Nanobody variants against a DUF3081 protein

The target is a DUF3081 domain-containing protein from Gammaproteobacteria.

Target sequence: MEKEHKIDVKQALRVFDKATREGEKRDDGWHYRGLTCSTDFDGYTVFISDGRAQLTVFFHNKYTVDYGNPLELQEFVDLLAKIDRADS

Starting nanobody, numbered sequentially along the chain: EVQLLESGGGEVQPGGSLRLSCAASGFTVSSYPMSWYRQAPGKQREWVSHISKMGSTIYAESVKGRFTISRDNAKNTLYLQMSSLRAEDTAVYYCARLSFDDDGPSKVWGQGTLVTVKP

Co-folded model of the target and the binder:
């Protein structure tokens, strides 16, 4: 079985939306609560990272995530959930 | 110097197959997420397929089941195996290396290779 991903894409996209509304815009994207979030124009790709895990989201909610170990992935997933639940 | 050089394009009949290659220099293909894109005449560039640094693969719905992305670390080369080709697959195909640095996400592009599927 290919690696089991725990990413809730709708949650990640809600977090991205929060980052673009409330985050600090820098040259590398929006910085928000430990995340760096950005897009490009080539394929409507969304990028979200906490510096250890890197989530890449493509059309039709297709995604990949890169991480160094399972703890890094879990911490990233937990951070997305924490930010999603937080009051804006 | 980071460079990508696509090859393997050409003319093919509907239903045919081609394998595209993307030879990399200046970096190791397994160390970066990489993608294939394509651009048909008069259209915007569209994403085709992606392989993550960890080796996970995903495909645009229009090519899923017909195209396979892979890499060969010994040859430092990214591939796109295309089968069951259709007229709408006609495009210039580009490989791209994705990277994340102080200026945010960026891509290094190759020069492209033309695939023509005859009507």

All structures and shifts in binding described here are computed, and none has been checked by measurement.

Round 1. If the nanobody takes the CDR2 changes M54->S and I58->L, does it lose grip on the target?

Result: Yes, its predicted grip loosens sharply. In the starting design, our first reference, M54 lies against target D66 and Y67, and I58 against target F58, K62, Y63 and T64. Serine is much shorter and leucine branches differently, so either may spoil the fit, but the variant cannot be placed reliably on the target.

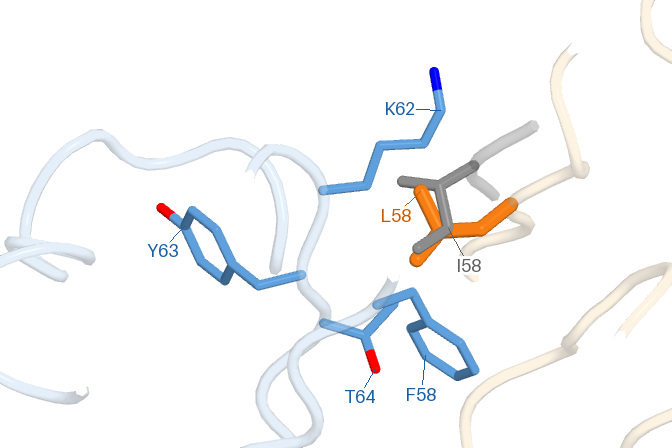
I58->L beside target F58, K62, Y63 and T64, with the old side chain gray, the new one orange and target residues blue. Dashes in these pictures mark polar contacts in a single prediction; the text goes by what most predictions agree on, which may be fewer bonds.

Round 2. How should a variant with D103->Y and P105->Y in CDR3 rank against the reference?

Result: Above it in predicted binding, so it becomes the reference. Binder Y105 keeps proline's contact with target F47 but not with S38. Position 103 only grazes target D27 and D28, before and after. Removing a negative charge near these aspartates may help, as may pairing an aromatic ring with F47.

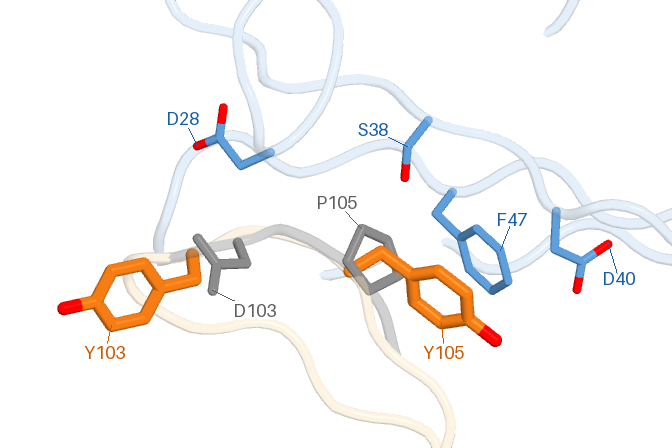
P105->Y and D103->Y with target D28, S38, D40 and F47.

Round 3. Would M54->G with Y105->A bind better or worse than the reference?

Result: Far worse, by prediction, with no dependable binding position. Glycine removes the side chain resting on target D66 and Y67, and alanine removes the ring on target F47. Either loss of buried surface could be responsible.

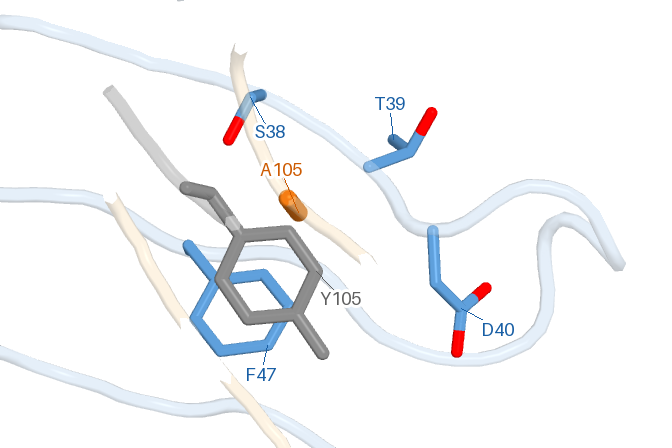
Y105->A with target S38, T39, D40 and F47.

Round 4. Is M54->K with F100->Q predicted to improve on the reference?

Result: No, it is a large predicted step backward. In the reference, CDR3's F100 lies against target T36, S49 and Q54. Both changes make hydrophobic contact residues polar, which may make them costlier to bury, though the new contacts are unknown.

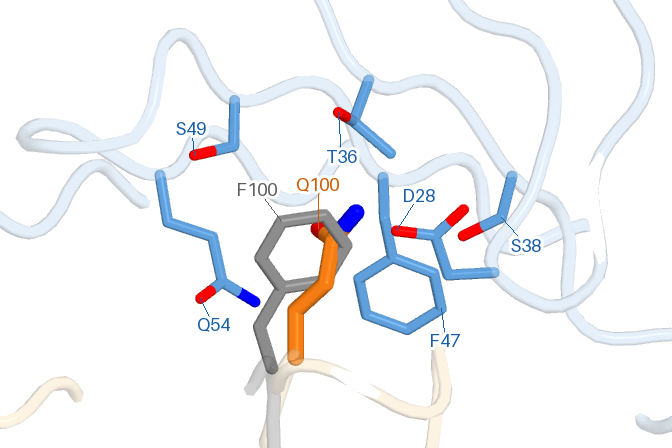
F100->Q with target T36, F47, S49 and Q54.

Round 5. Would K53->R with M54->S loosen the nanobody's grip?

Result: Yes, the modelled grip weakens greatly, leaving no credible complex. Both original residues touch target D66 and form backbone hydrogen bonds with it. Since arginine keeps the positive charge, losing methionine's bulk is the likelier cause, although it is not tested alone.

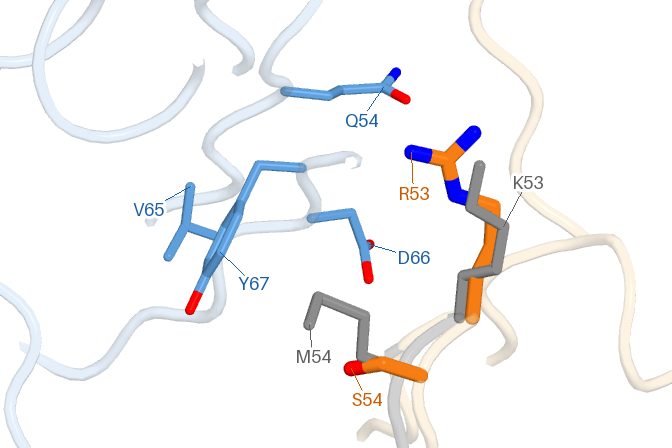
M54->S and K53->R with target Q54, V65, D66 and Y67.

Round 6. Where does P33->K with F100->N rank against the reference?

Result: Below it in predicted binding. CDR1's P33 only brushes target D66, whereas K33 hydrogen-bonds to target Q54. Binder N100 meets target F47 but gives up the ring's contacts with T36, S49 and Q54. The new bond may not repay that lost packing.

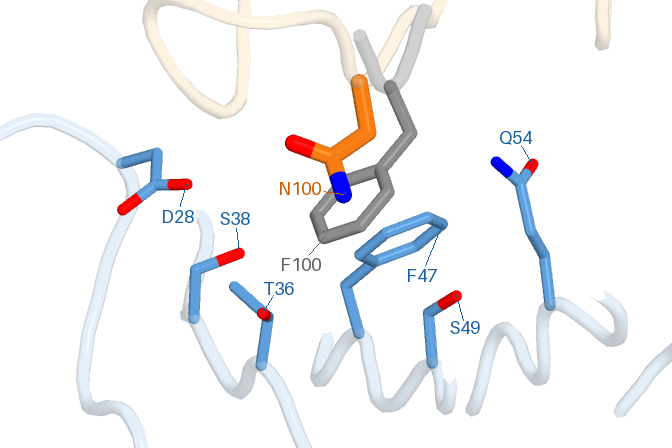
F100->N with target T36, F47, S49 and Q54.

Round 7. Would a variant carrying S52->I, I58->V and Y105->L bind the target better or worse than the reference?

Result: Much worse in the prediction, and the new contacts cannot be read. Binder S52 sits against target T64 and hydrogen-bonds to D66, a bond that isoleucine's side chain cannot make. The other changes trim the side chains facing target F58 and F47, so the blame may be shared.

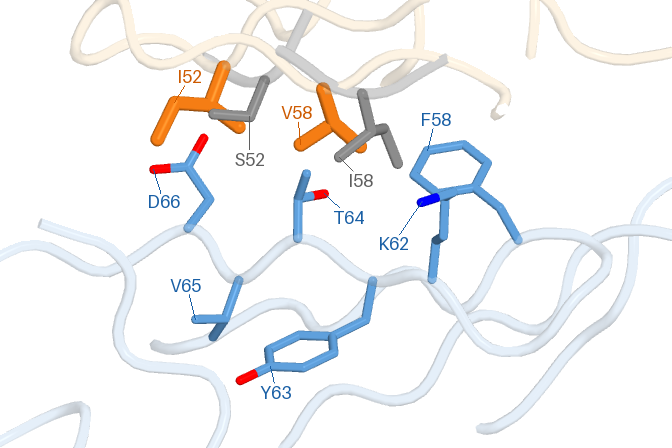
I58->V and S52->I with target F58, K62, T64 and D66.

Round 8. Are F100->H, Y103->H and Y105->W expected to be an improvement?

Result: No, predicted binding is roughly equal, and the reference stays. Binder H100 leaves target T36, S49 and Q54 to lie against D28 and hydrogen-bond to its backbone. Binder H103 remains peripheral, while W105 keeps target F47 and adds D40. Gains and losses may cancel.

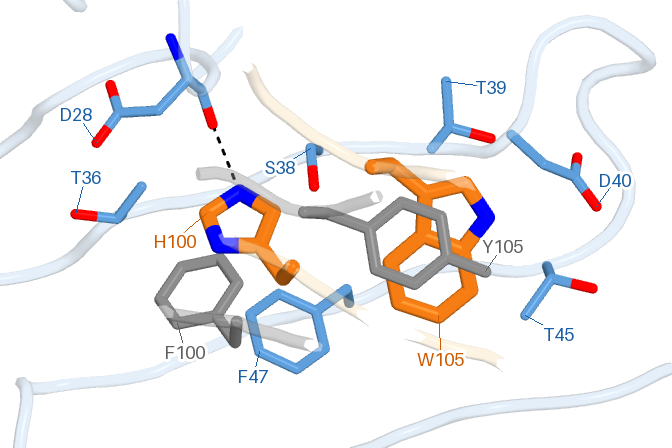
Y105->W and F100->H with target D28, T36, D40 and F47.

Round 9. With Y103->L and G104->D, would the nanobody lose grip?

Result: Yes, severely by computation, and its placement becomes uncertain. In the reference, these CDR3 residues skim the target's acidic D27 and D28 loop. An aspartate at 104 could be repelled by D28, and replacing glycine could also prevent a bend that CDR3 needs.

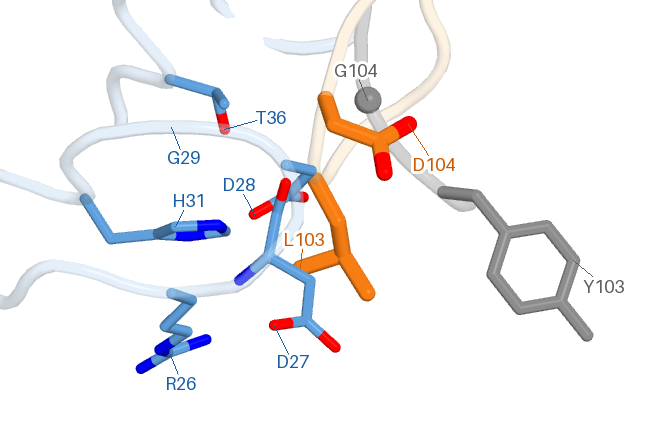
Y103->L and G104->D, laid onto the reference's pose, with target R26, D27, D28 and G29.

Round 10. How does P33->I with Y105->L rank against the reference?

Result: Far below it in predicted binding, without a trustworthy complex. Binder P33 hardly reaches target D66, but its rigidity may shape CDR1. Leucine at 105 may also fit target F47 less well than a ring does.

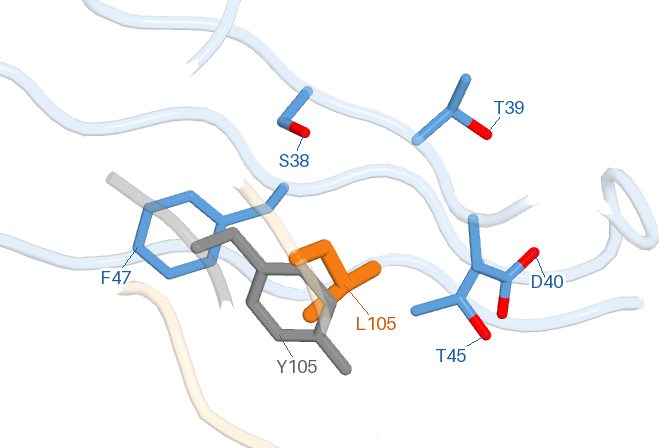
Y105->L with target S38, D40, T45 and F47.

Round 11. Would K53->R, F100->L and Y103->G bind better or worse?

Result: Far worse, the prediction says, and no clear binding mode emerges. Arginine keeps the charge beside target D66, leucine removes the flat ring against target T36, S49 and Q54, and glycine may slacken CDR3 near target D28. Their effects cannot be separated.

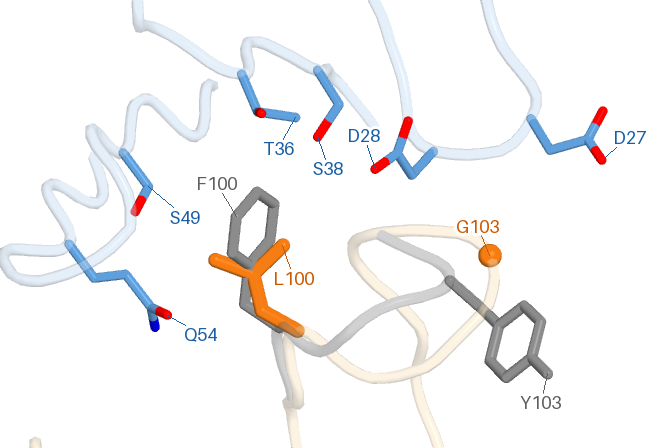
F100->L and Y103->G with target D27, D28, T36, S49 and Q54.

Round 12. Is the combination I58->V, Y103->P and K107->Y predicted to be an improvement?

Result: Yes, a large predicted improvement, and all three changes are carried forward. Binder V58 keeps target F58, K62 and T64 but loses Y63, while P103 settles against target D28. In CDR3, K107's salt bridge to target D40 gives way to tyrosine lying against D40 and F41.

Elsewhere, framework Y37 and W109 now meet target F41, binder F100 trades target T36 and S49 for F47, and binder H50 loses its hydrogen bond to target T64. An aromatic cluster around F41, perhaps helped by a stiffer CDR3, plausibly outweighs the lost polar bonds, though no single change can claim the gain.

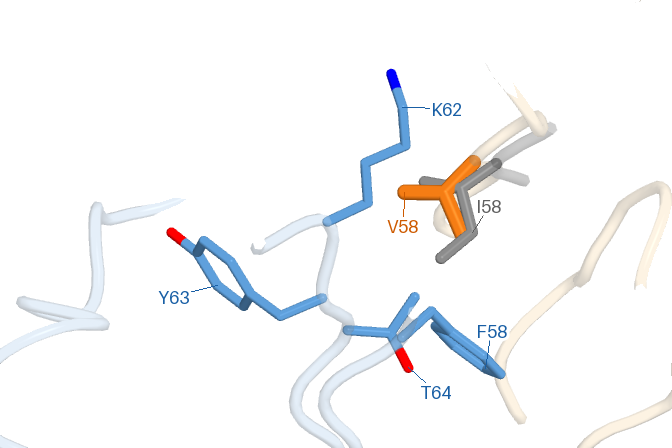
I58->V with target F58, K62, Y63 and T64.

Round 13. Would K53->N, M54->V and Y105->R cost the nanobody its grip?

Result: Yes, the expected grip is far looser, and the variant's position is unresolved. The CDR2 changes remove a positive charge by target D66 and shorten the reach toward Y67. Reference Y105 now touches target D40 and F47 and hydrogen-bonds to the F41 backbone, a fit that flexible arginine may not reproduce.

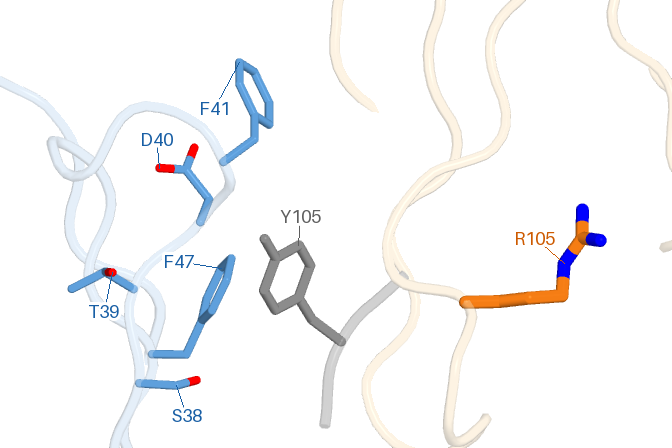
Y105->R, laid onto the reference's pose, with target S38, D40, F41 and F47.

Round 14. Where should M54->W with S56->H rank?

Result: Far below the reference in computed binding, with no reliable contacts to inspect. Tryptophan is hydrophobic but may be too bulky for methionine's place on target D66 and Y67. Binder S56 only skirts target T64, and histidine could crowd that edge.

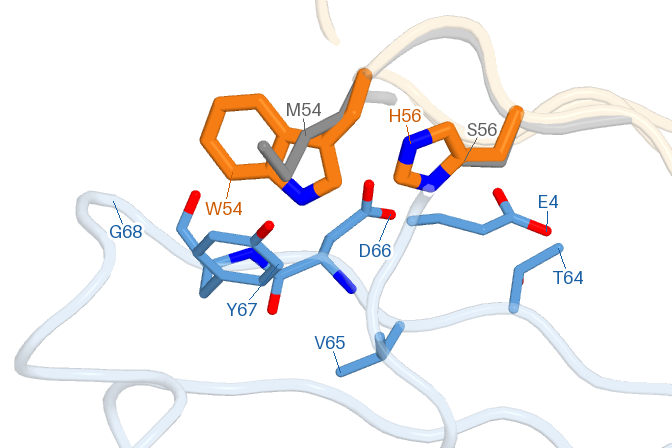
M54->W and S56->H, laid onto the reference's pose, with target T64, V65, D66 and Y67.

Round 15. Does Y59->I with Y105->P bind better or worse than the reference?

Result: Better, by prediction, and it becomes the reference. CDR2's position 59 keeps its backbone hydrogen bond to target K62. The restored P105 rests on target S38 and F47, giving up tyrosine's D40 contact and F41 hydrogen bond, while binder P103 gains target D27. Contacts alone do not explain the gain, but proline may hold CDR3 in a suitable shape.

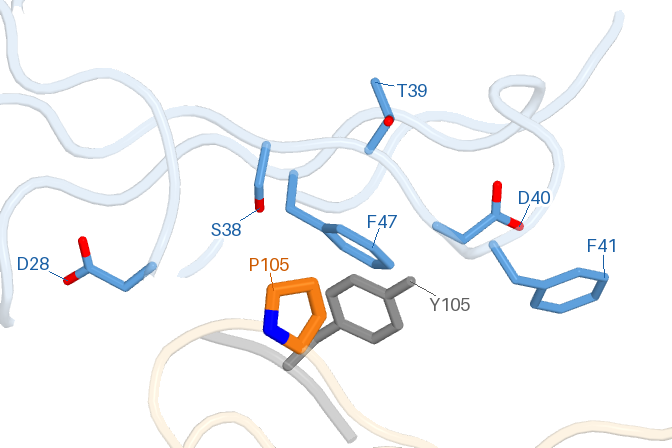
Y105->P with target S38, D40, F41 and F47.

Round 16. Are P33->N, P105->I and Y107->F predicted to improve binding?

Result: No, they are a major predicted setback, yielding no convincing complex. Losing both prolines may relax CDR1 and CDR3, including the stretch on target S38 and F47. Phenylalanine retains the ring that meets target F41 but lacks a hydroxyl that might suit nearby D40.

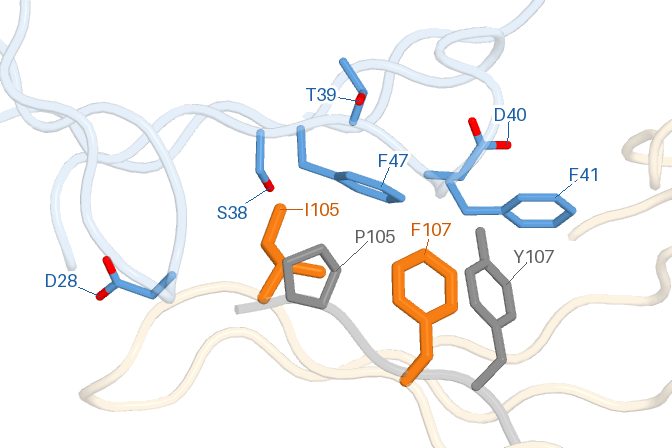
P105->I and Y107->F with target S38, D40, F41 and F47.

Round 17. If M54->K and V58->Y are made, does the grip loosen?

Result: Yes, the predicted grip falls steeply, and the binding geometry is left in doubt. Lysine might seem to suit target D66, yet both variants carrying it at 54 fare badly. Tyrosine may also overfill valine's place among target F58, K62 and T64.

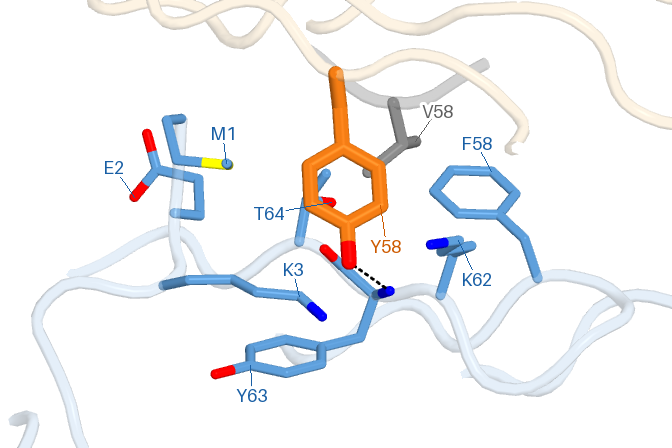
V58->Y with target F58, K62, Y63 and T64.

The best design overall comes from round 15 and is predicted to bind far better than the start. Its net changes are I58->V, Y59->I, D103->P and K107->Y.

Final sequence: EVQLLESGGGEVQPGGSLRLSCAASGFTVSSYPMSWYRQAPGKQREWVSHISKMGSTVIAESVKGRFTISRDNAKNTLYLQMSSLRAEDTAVYYCARLSFDDPGPSYVWGQGTLVTVKP

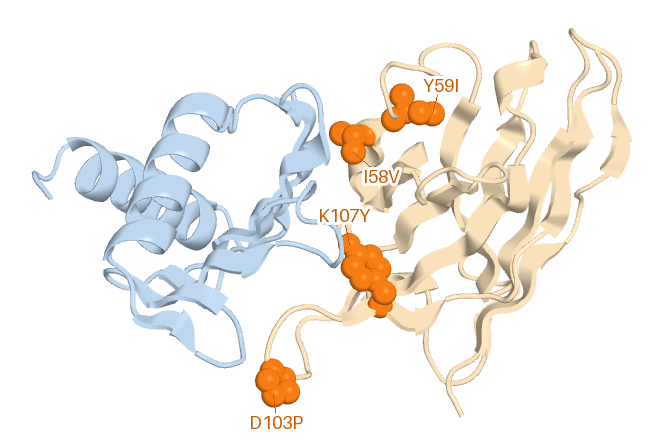
The whole final complex, with the target pale blue, the binder pale orange and side chains that differ from the start as orange spheres.

The predictions favor a binder that lays CDR2 along the target's K62 to Y67 stretch. Binder S52 hydrogen-bonds to target D66, binder positions 53, 54 and 59 add backbone hydrogen bonds, and framework E61 forms a salt bridge with target K62. Binder W47, H50 and a compact, branched valine or isoleucine at 58 cover target F58. Methionine is the safest choice at 54, since every replacement fares far worse, though always alongside other changes.

They also favor hydrophobic cover for target F47, from binder L98, F100 and P105, and aromatic cover for target F41, from binder Y37, Y107 and W109. Proline suits position 103 beside the target's acidic loop. Position 105 tolerates proline, tyrosine or tryptophan, whereas side chains without a ring appear there only in poorly ranked variants. With the same caution about combined changes, the predictions argue against acidic residues near target D27 and D28, added bulk at binder positions 52, 56 and 58, and replacing binder P33 or G104.